User: The target is an IPT/TIG domain-containing protein from Deinococcus.

Target sequence: MRVFFLSSLLTVGAVGLGLTSCAPAAQVAGVTVTPVLIKLSPAAARGENVTVQGRYLGGPATSKVLLGADGNGAGGYAIPASAVVSWTDSQIVFTVPSNAPVGGSWLYVEVGGMRSTGLPFSVRQ

Starting nanobody, numbered sequentially rather than by an antibody scheme: EVQLVESGGGLVQAGGSLRLFCAASGFISSFNYVAWLRQAPGKRREWVAMIDSDGDTAYADSVKDRFTISRDNAKNTVSLQMNSLKPEDTAIYFCAAHEIDETEPPTAKEHWGQGTQVTVSS

Advisor: All structures here are modeled, so every effect on binding is a prediction, not a measurement.

User: What does P105→Y in the nanobody's CDR3 do as a first step?

Advisor: It is predicted to be neutral. Proline rests against target V33, and tyrosine keeps that contact while also reaching V31. The extra contact brings no evident gain, so the starting design remains the template, the best design so far on which each mutation is made.

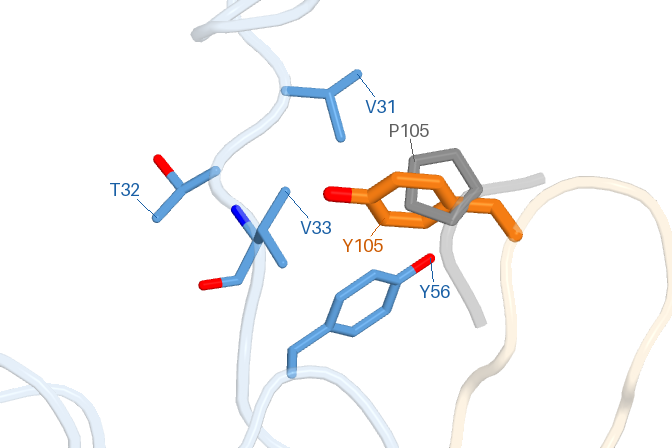
P105→Y, with the old side chain gray, the new one orange, and target V31, T32, V33 and Y56 blue. In every panel, a dashed line is a polar contact in that particular model; the text counts only contacts that most of the models share.

User: What about E110→K, further along CDR3?

Advisor: This mutation is predicted to stabilize the complex. Glutamate only grazes target G118, whereas lysine lies against T117. Its longer aliphatic stem may provide useful packing, though the charge changes too. K110 enters the template.

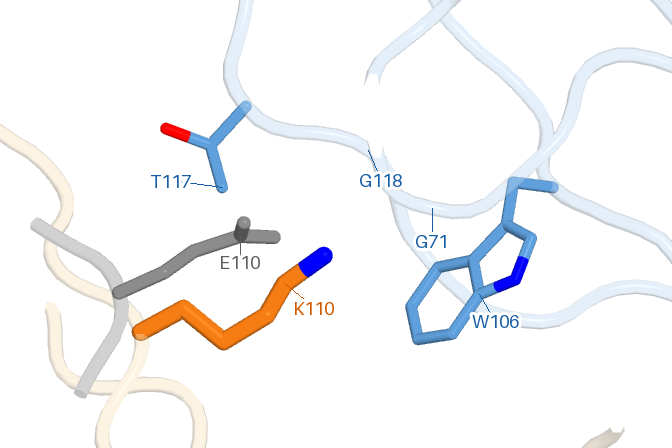
E110→K near target G71, W106, T117 and G118.

User: And P105→A?

Advisor: The prediction is deleterious. Alanine gives up the contact with target V33 and only brushes Y56. Nearby, binder E104 loses its salt bridge to target R55 and hydrogen bond to Y56, and binder P106 leaves target V36. Since tyrosine is tolerated, the loop may need enough side chain to reach V33 more than it needs proline itself. P105 stays.

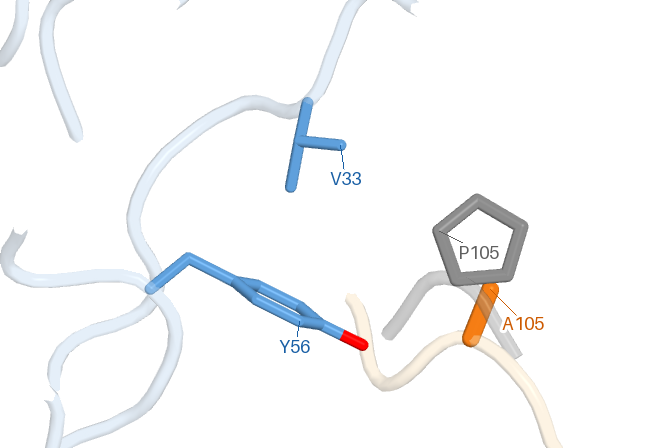
P105→A beside target V33 and Y56.

User: How does Y33→L in CDR1 fare?

Advisor: It is predicted to be strongly beneficial. In the template, tyrosine sits against target L119 and P120 and hydrogen bonds to the backbone of L40. Leucine keeps only the P120 contact, so the contacts alone do not explain the gain. Perhaps a smaller nonpolar side chain lets the surfaces fit together more easily. L33 is carried forward with K110.

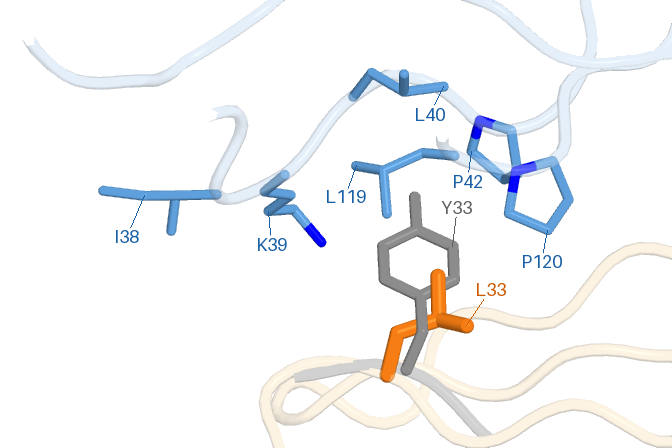
Y33→L among target K39, L40, L119 and P120.

User: What happens with its isomer, L33→I?

Advisor: That is predicted to destabilize the complex. Isoleucine touches target L119 as well as P120, and binder K110 gains contact with target W106, but these additions do not pay off. Isoleucine branches closer to the backbone than leucine, a shape that may fit less comfortably here. The template keeps L33.

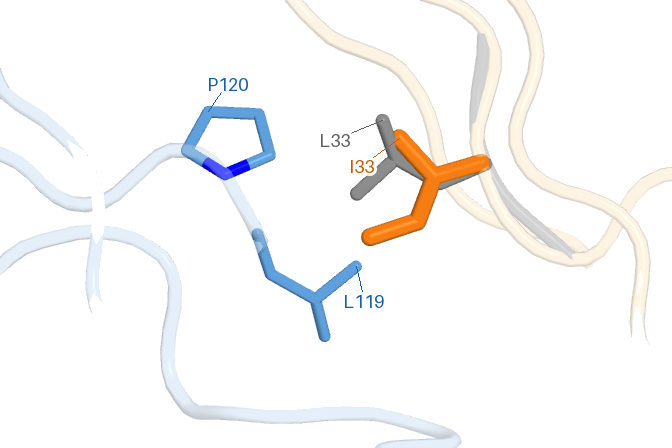
L33→I with target L119 and P120, the old binder overlaid on the new pose.

User: Back in CDR3, what does I100→W do?

Advisor: A large destabilization is predicted. Isoleucine makes a hydrophobic contact with target V36, while the tryptophan variant cannot be placed reliably, leaving its contacts unknown. The indole may be too large for the site, but that is only an inference. I100 is retained.

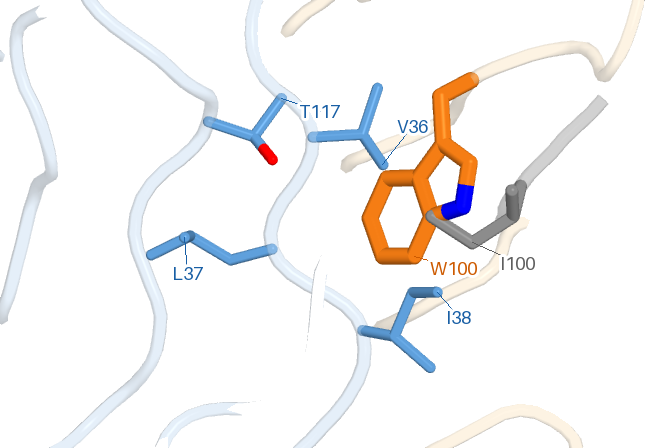
I100→W near target V36, L37, I38 and T117.

User: And A108→Q in the same loop?

Advisor: It is predicted to be strongly deleterious. Alanine tucks against target T117. Glutamine preserves that contact, reaches V36 and hydrogen bonds to the backbones of P35 and T117. Those contacts do not account for the loss, although burying and immobilizing a long polar side chain could cost more than its bonds return. Alanine stays.

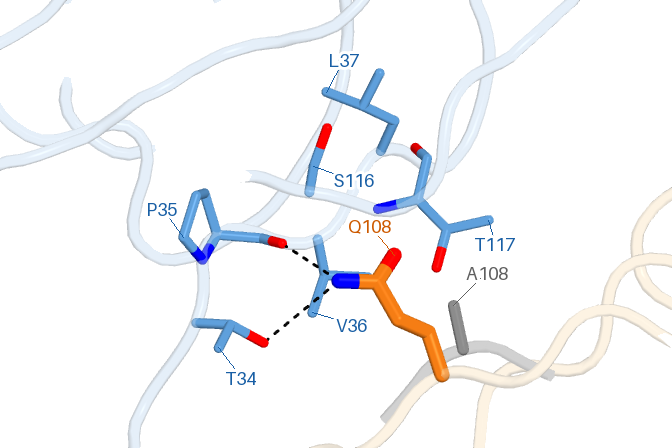
A108→Q with target P35, V36 and T117.

User: What is the effect of N32→H in CDR1?

Advisor: This step is predicted to destabilize the complex. Asparagine hydrogen bonds to the backbone of target I38, a residue that histidine scarcely reaches. Binder H98 gains a bond to the backbone of target L37, apparently without making up the difference. The compact amide seems better matched to this strand, and N32 remains.

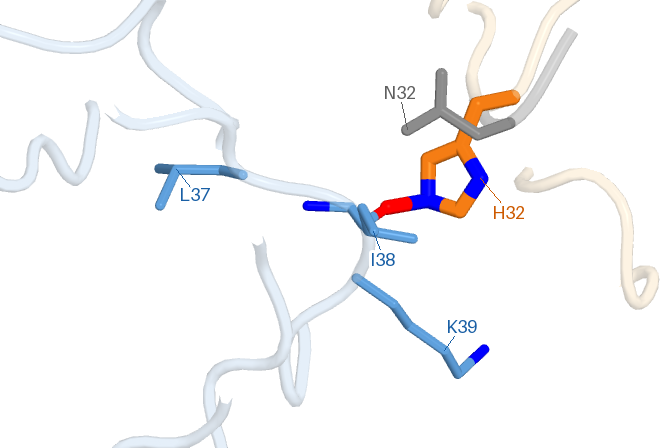
N32→H alongside target L37, I38 and K39.

User: How about A58→I in CDR2?

Advisor: The mutation is predicted to be highly deleterious. Both side chains meet target P42, and binder L33 even gains contact with target L119. Alanine's methyl group may already fill the space beside the proline ring, so more bulk could shift the binder. The template is unchanged.

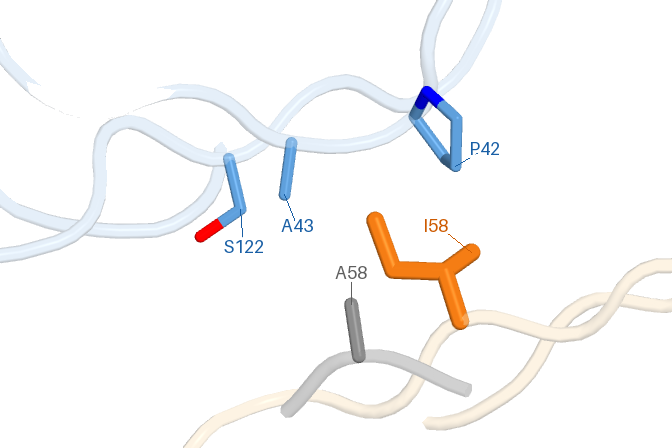
A58→I near target P42, A43 and S122.

User: And A58→V?

Advisor: Valine is also predicted to destabilize the complex greatly. It still contacts target P42, but the salt bridge between binder framework residue R44 and target D70 disappears. Both substitutions suggest a tight site, though they cannot separate size from branching near the backbone. A58 is kept.

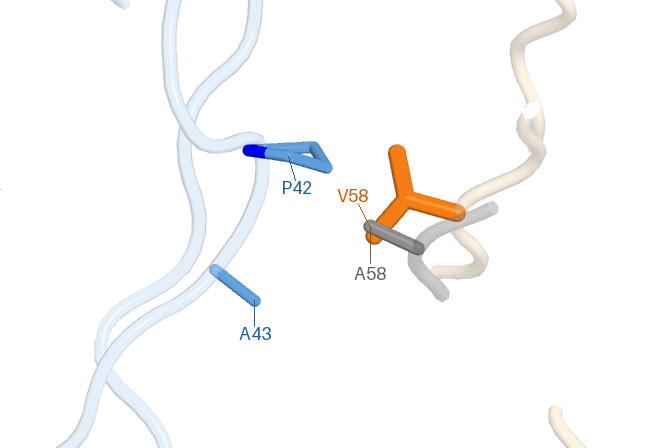
A58→V beside target P42 and A43.

User: What does D54→Y, also in CDR2, do?

Advisor: It is predicted to be strongly deleterious. Aspartate forms a salt bridge with target K39, which uncharged tyrosine cannot reproduce. That loss is a plausible cause, but the variant's modeled arrangement is too uncertain to say what the ring touches. D54 stays.

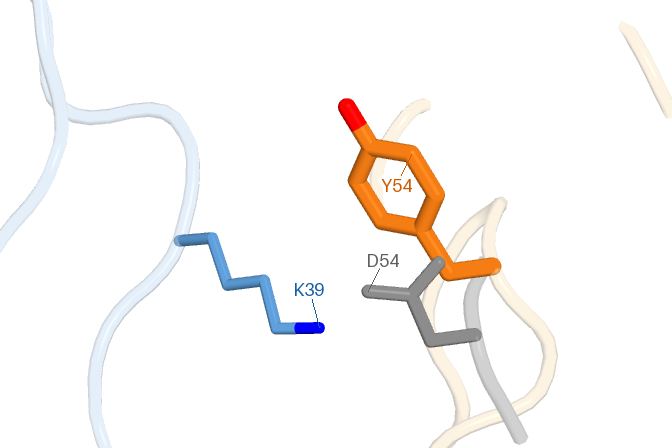
D54→Y with target K39.

User: What about I100→T in CDR3?

Advisor: The complex is predicted to be much less stable. Threonine only skims target V36, L37 and I38, where isoleucine packs against V36. Binder D56 also loses its salt bridge to target K39, while binder H98 gains a hydrogen bond to the target L37 backbone. Together with the tryptophan result, this suggests a need for a medium-sized aliphatic side chain, and the template keeps I100.

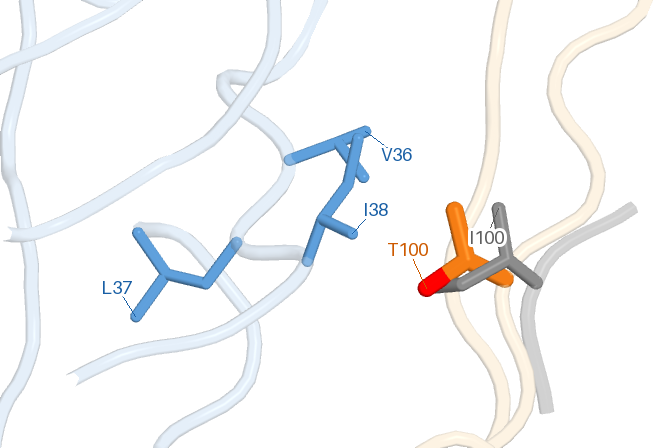
I100→T along target V36, L37 and I38.

User: How does H98→Y in that loop turn out?

Advisor: A strongly deleterious effect is predicted. Histidine hydrogen bonds to target T117 and leans on L119. Tyrosine does both, adding packing against T117 and a bond to the L37 backbone. The contacts offer no clear explanation, though the longer side chain may strain the fit. H98 remains.

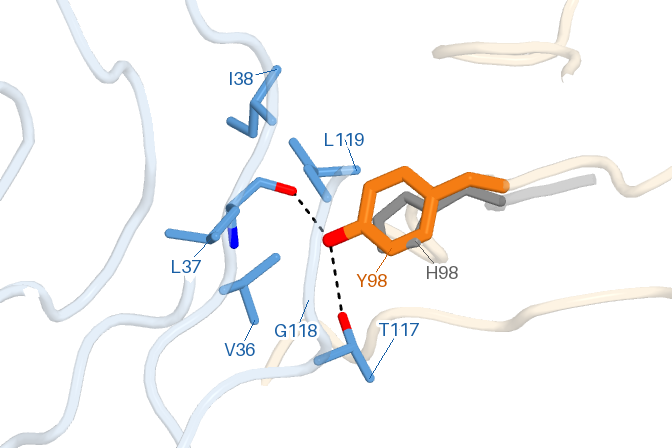
H98→Y among target L37, T117, G118 and L119.

User: And D52→Y in CDR2?

Advisor: This is predicted to stabilize the complex substantially. Aspartate's salt bridge to target K39 gives way to a tyrosine that lies against the lysine and hydrogen bonds to the backbone of L40. Binder D56 gains packing with K39, as does binder E104 with target Y56. With binder D54 and D56 available to pair with the charge, a third carboxylate is probably worth less than a ring covering the lysine's stem. Y52 joins the template.

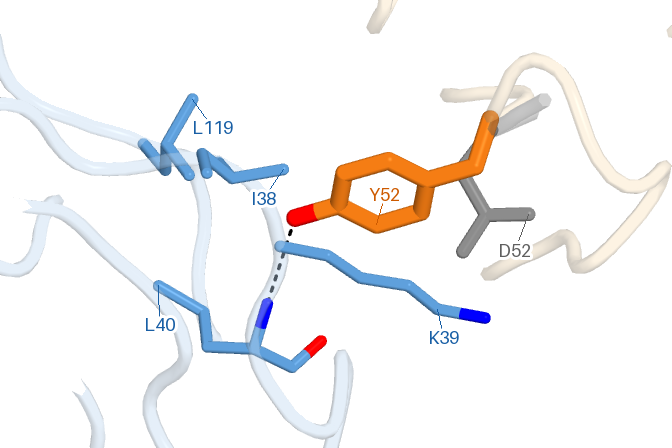
D52→Y with target I38, K39, L40 and L119.

User: What does the reversion K110→E do on this template?

Advisor: It is predicted to be neutral. Glutamate now rests on target T117 just as lysine does, and binder D54 gains packing with target K39. Lysine's earlier advantage therefore seems to depend on the surrounding design, and may reflect reaching T117 more than carrying a positive charge. K110 stays.

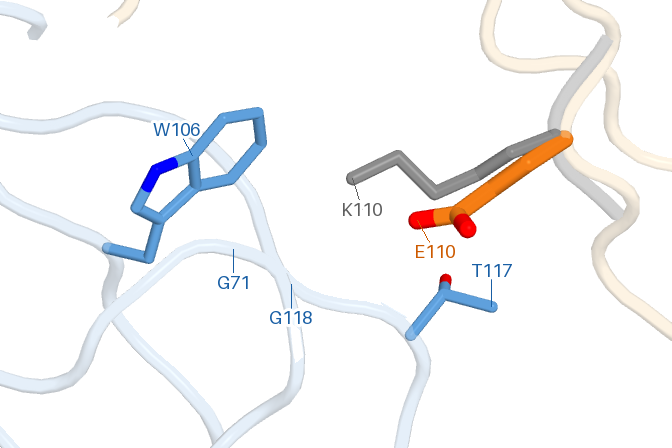
K110→E near target G71, W106, T117 and G118.

User: What about D54→P?

Advisor: Proline is predicted to destabilize the complex. The salt bridge to target K39 is lost with no consistent contact in its place, and binder K110 slips off target T117. Proline may also reshape CDR2, but both replacements at position 54 remove the acid, which suggests that its charge matters. D54 is retained.

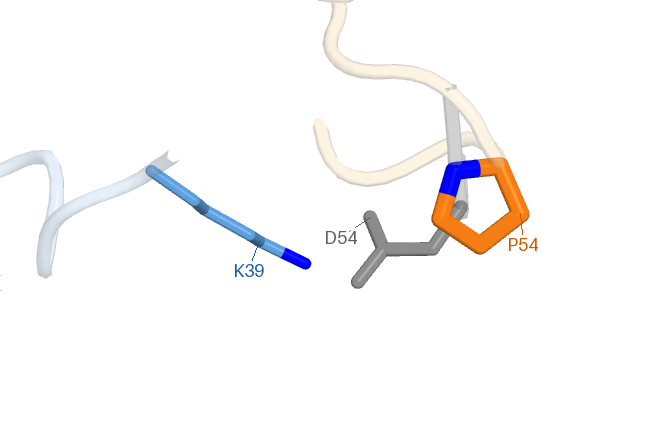
D54→P beside target K39.

User: And P106→I in CDR3?

Advisor: Stability is predicted to be essentially unchanged. Isoleucine keeps proline's contacts with target V36, R55 and Y56, and its backbone hydrogen bonds to Y56. Binder Y52, D54 and P105 gain packing with target L119, K39 and Y56, respectively. However, binder E102 loses its salt bridge to R55, and binder E104 its packing with Y56. The changes appear to cancel, so P106 stays.

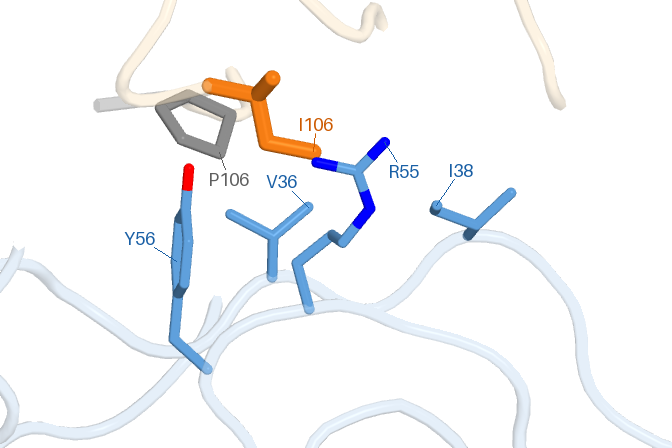
P106→I among target V36, I38, R55 and Y56.

User: Which design is best overall?

Advisor: The template carrying Y33→L + D52→Y + E110→K. It is predicted to form a far more stable complex than the starting nanobody, and its interface is modeled with confidence.

Final sequence: EVQLVESGGGLVQAGGSLRLFCAASGFISSFNLVAWLRQAPGKRREWVAMIYSDGDTAYADSVKDRFTISRDNAKNTVSLQMNSLKPEDTAIYFCAAHEIDETEPPTAKKHWGQGTQVTVSS

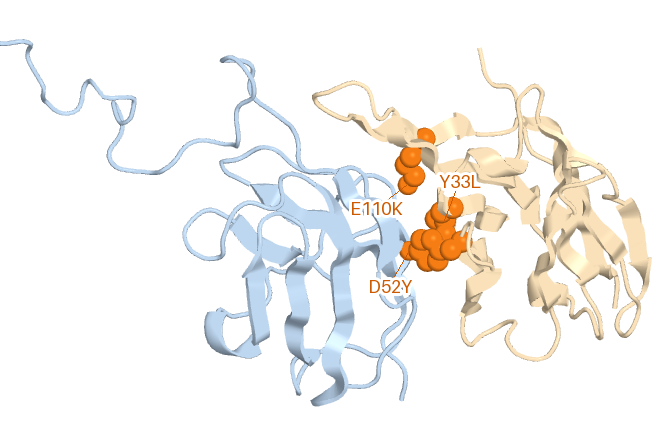
The whole final complex, with the target pale blue, the binder pale orange and the side chains of Y33→L + D52→Y + E110→K as orange spheres.

User: What does this target want from a binder?

Advisor: Around target K39, the predictions favor aromatic packing combined with negative charge: binder Y52 covers the lysine and bonds to the neighboring backbone, while D54 and D56 supply salt bridges. They also favor closely sized nonpolar side chains, with binder L33 on target P120, A58 on P42, and I100 on V36 and I38. Binder N32 and H98 provide hydrogen bonds to the target I38 backbone and T117, respectively, and a small binder A108 suits the space beside T117.

Binder P105 and P106 cover the patch around target V33, V36 and Y56, and tolerate tyrosine and isoleucine, respectively. Position 110 accepts lysine or glutamate in the final design. Other modeled contacts are untested by mutation: binder E102 and E104 pair with target R55 and R44 with D70, while binder L37, W47 and M50 cover the surface around target W106 and P120.

The predictions argue against branched bulk at binder position 58, removing the acid at 54, tryptophan or threonine at 100, isoleucine at 33, alanine at 105, and the larger replacements tried at 32, 98 and 108. Several of these add contacts yet lower predicted stability, so side-chain fit appears to matter more than how much of the target is touched.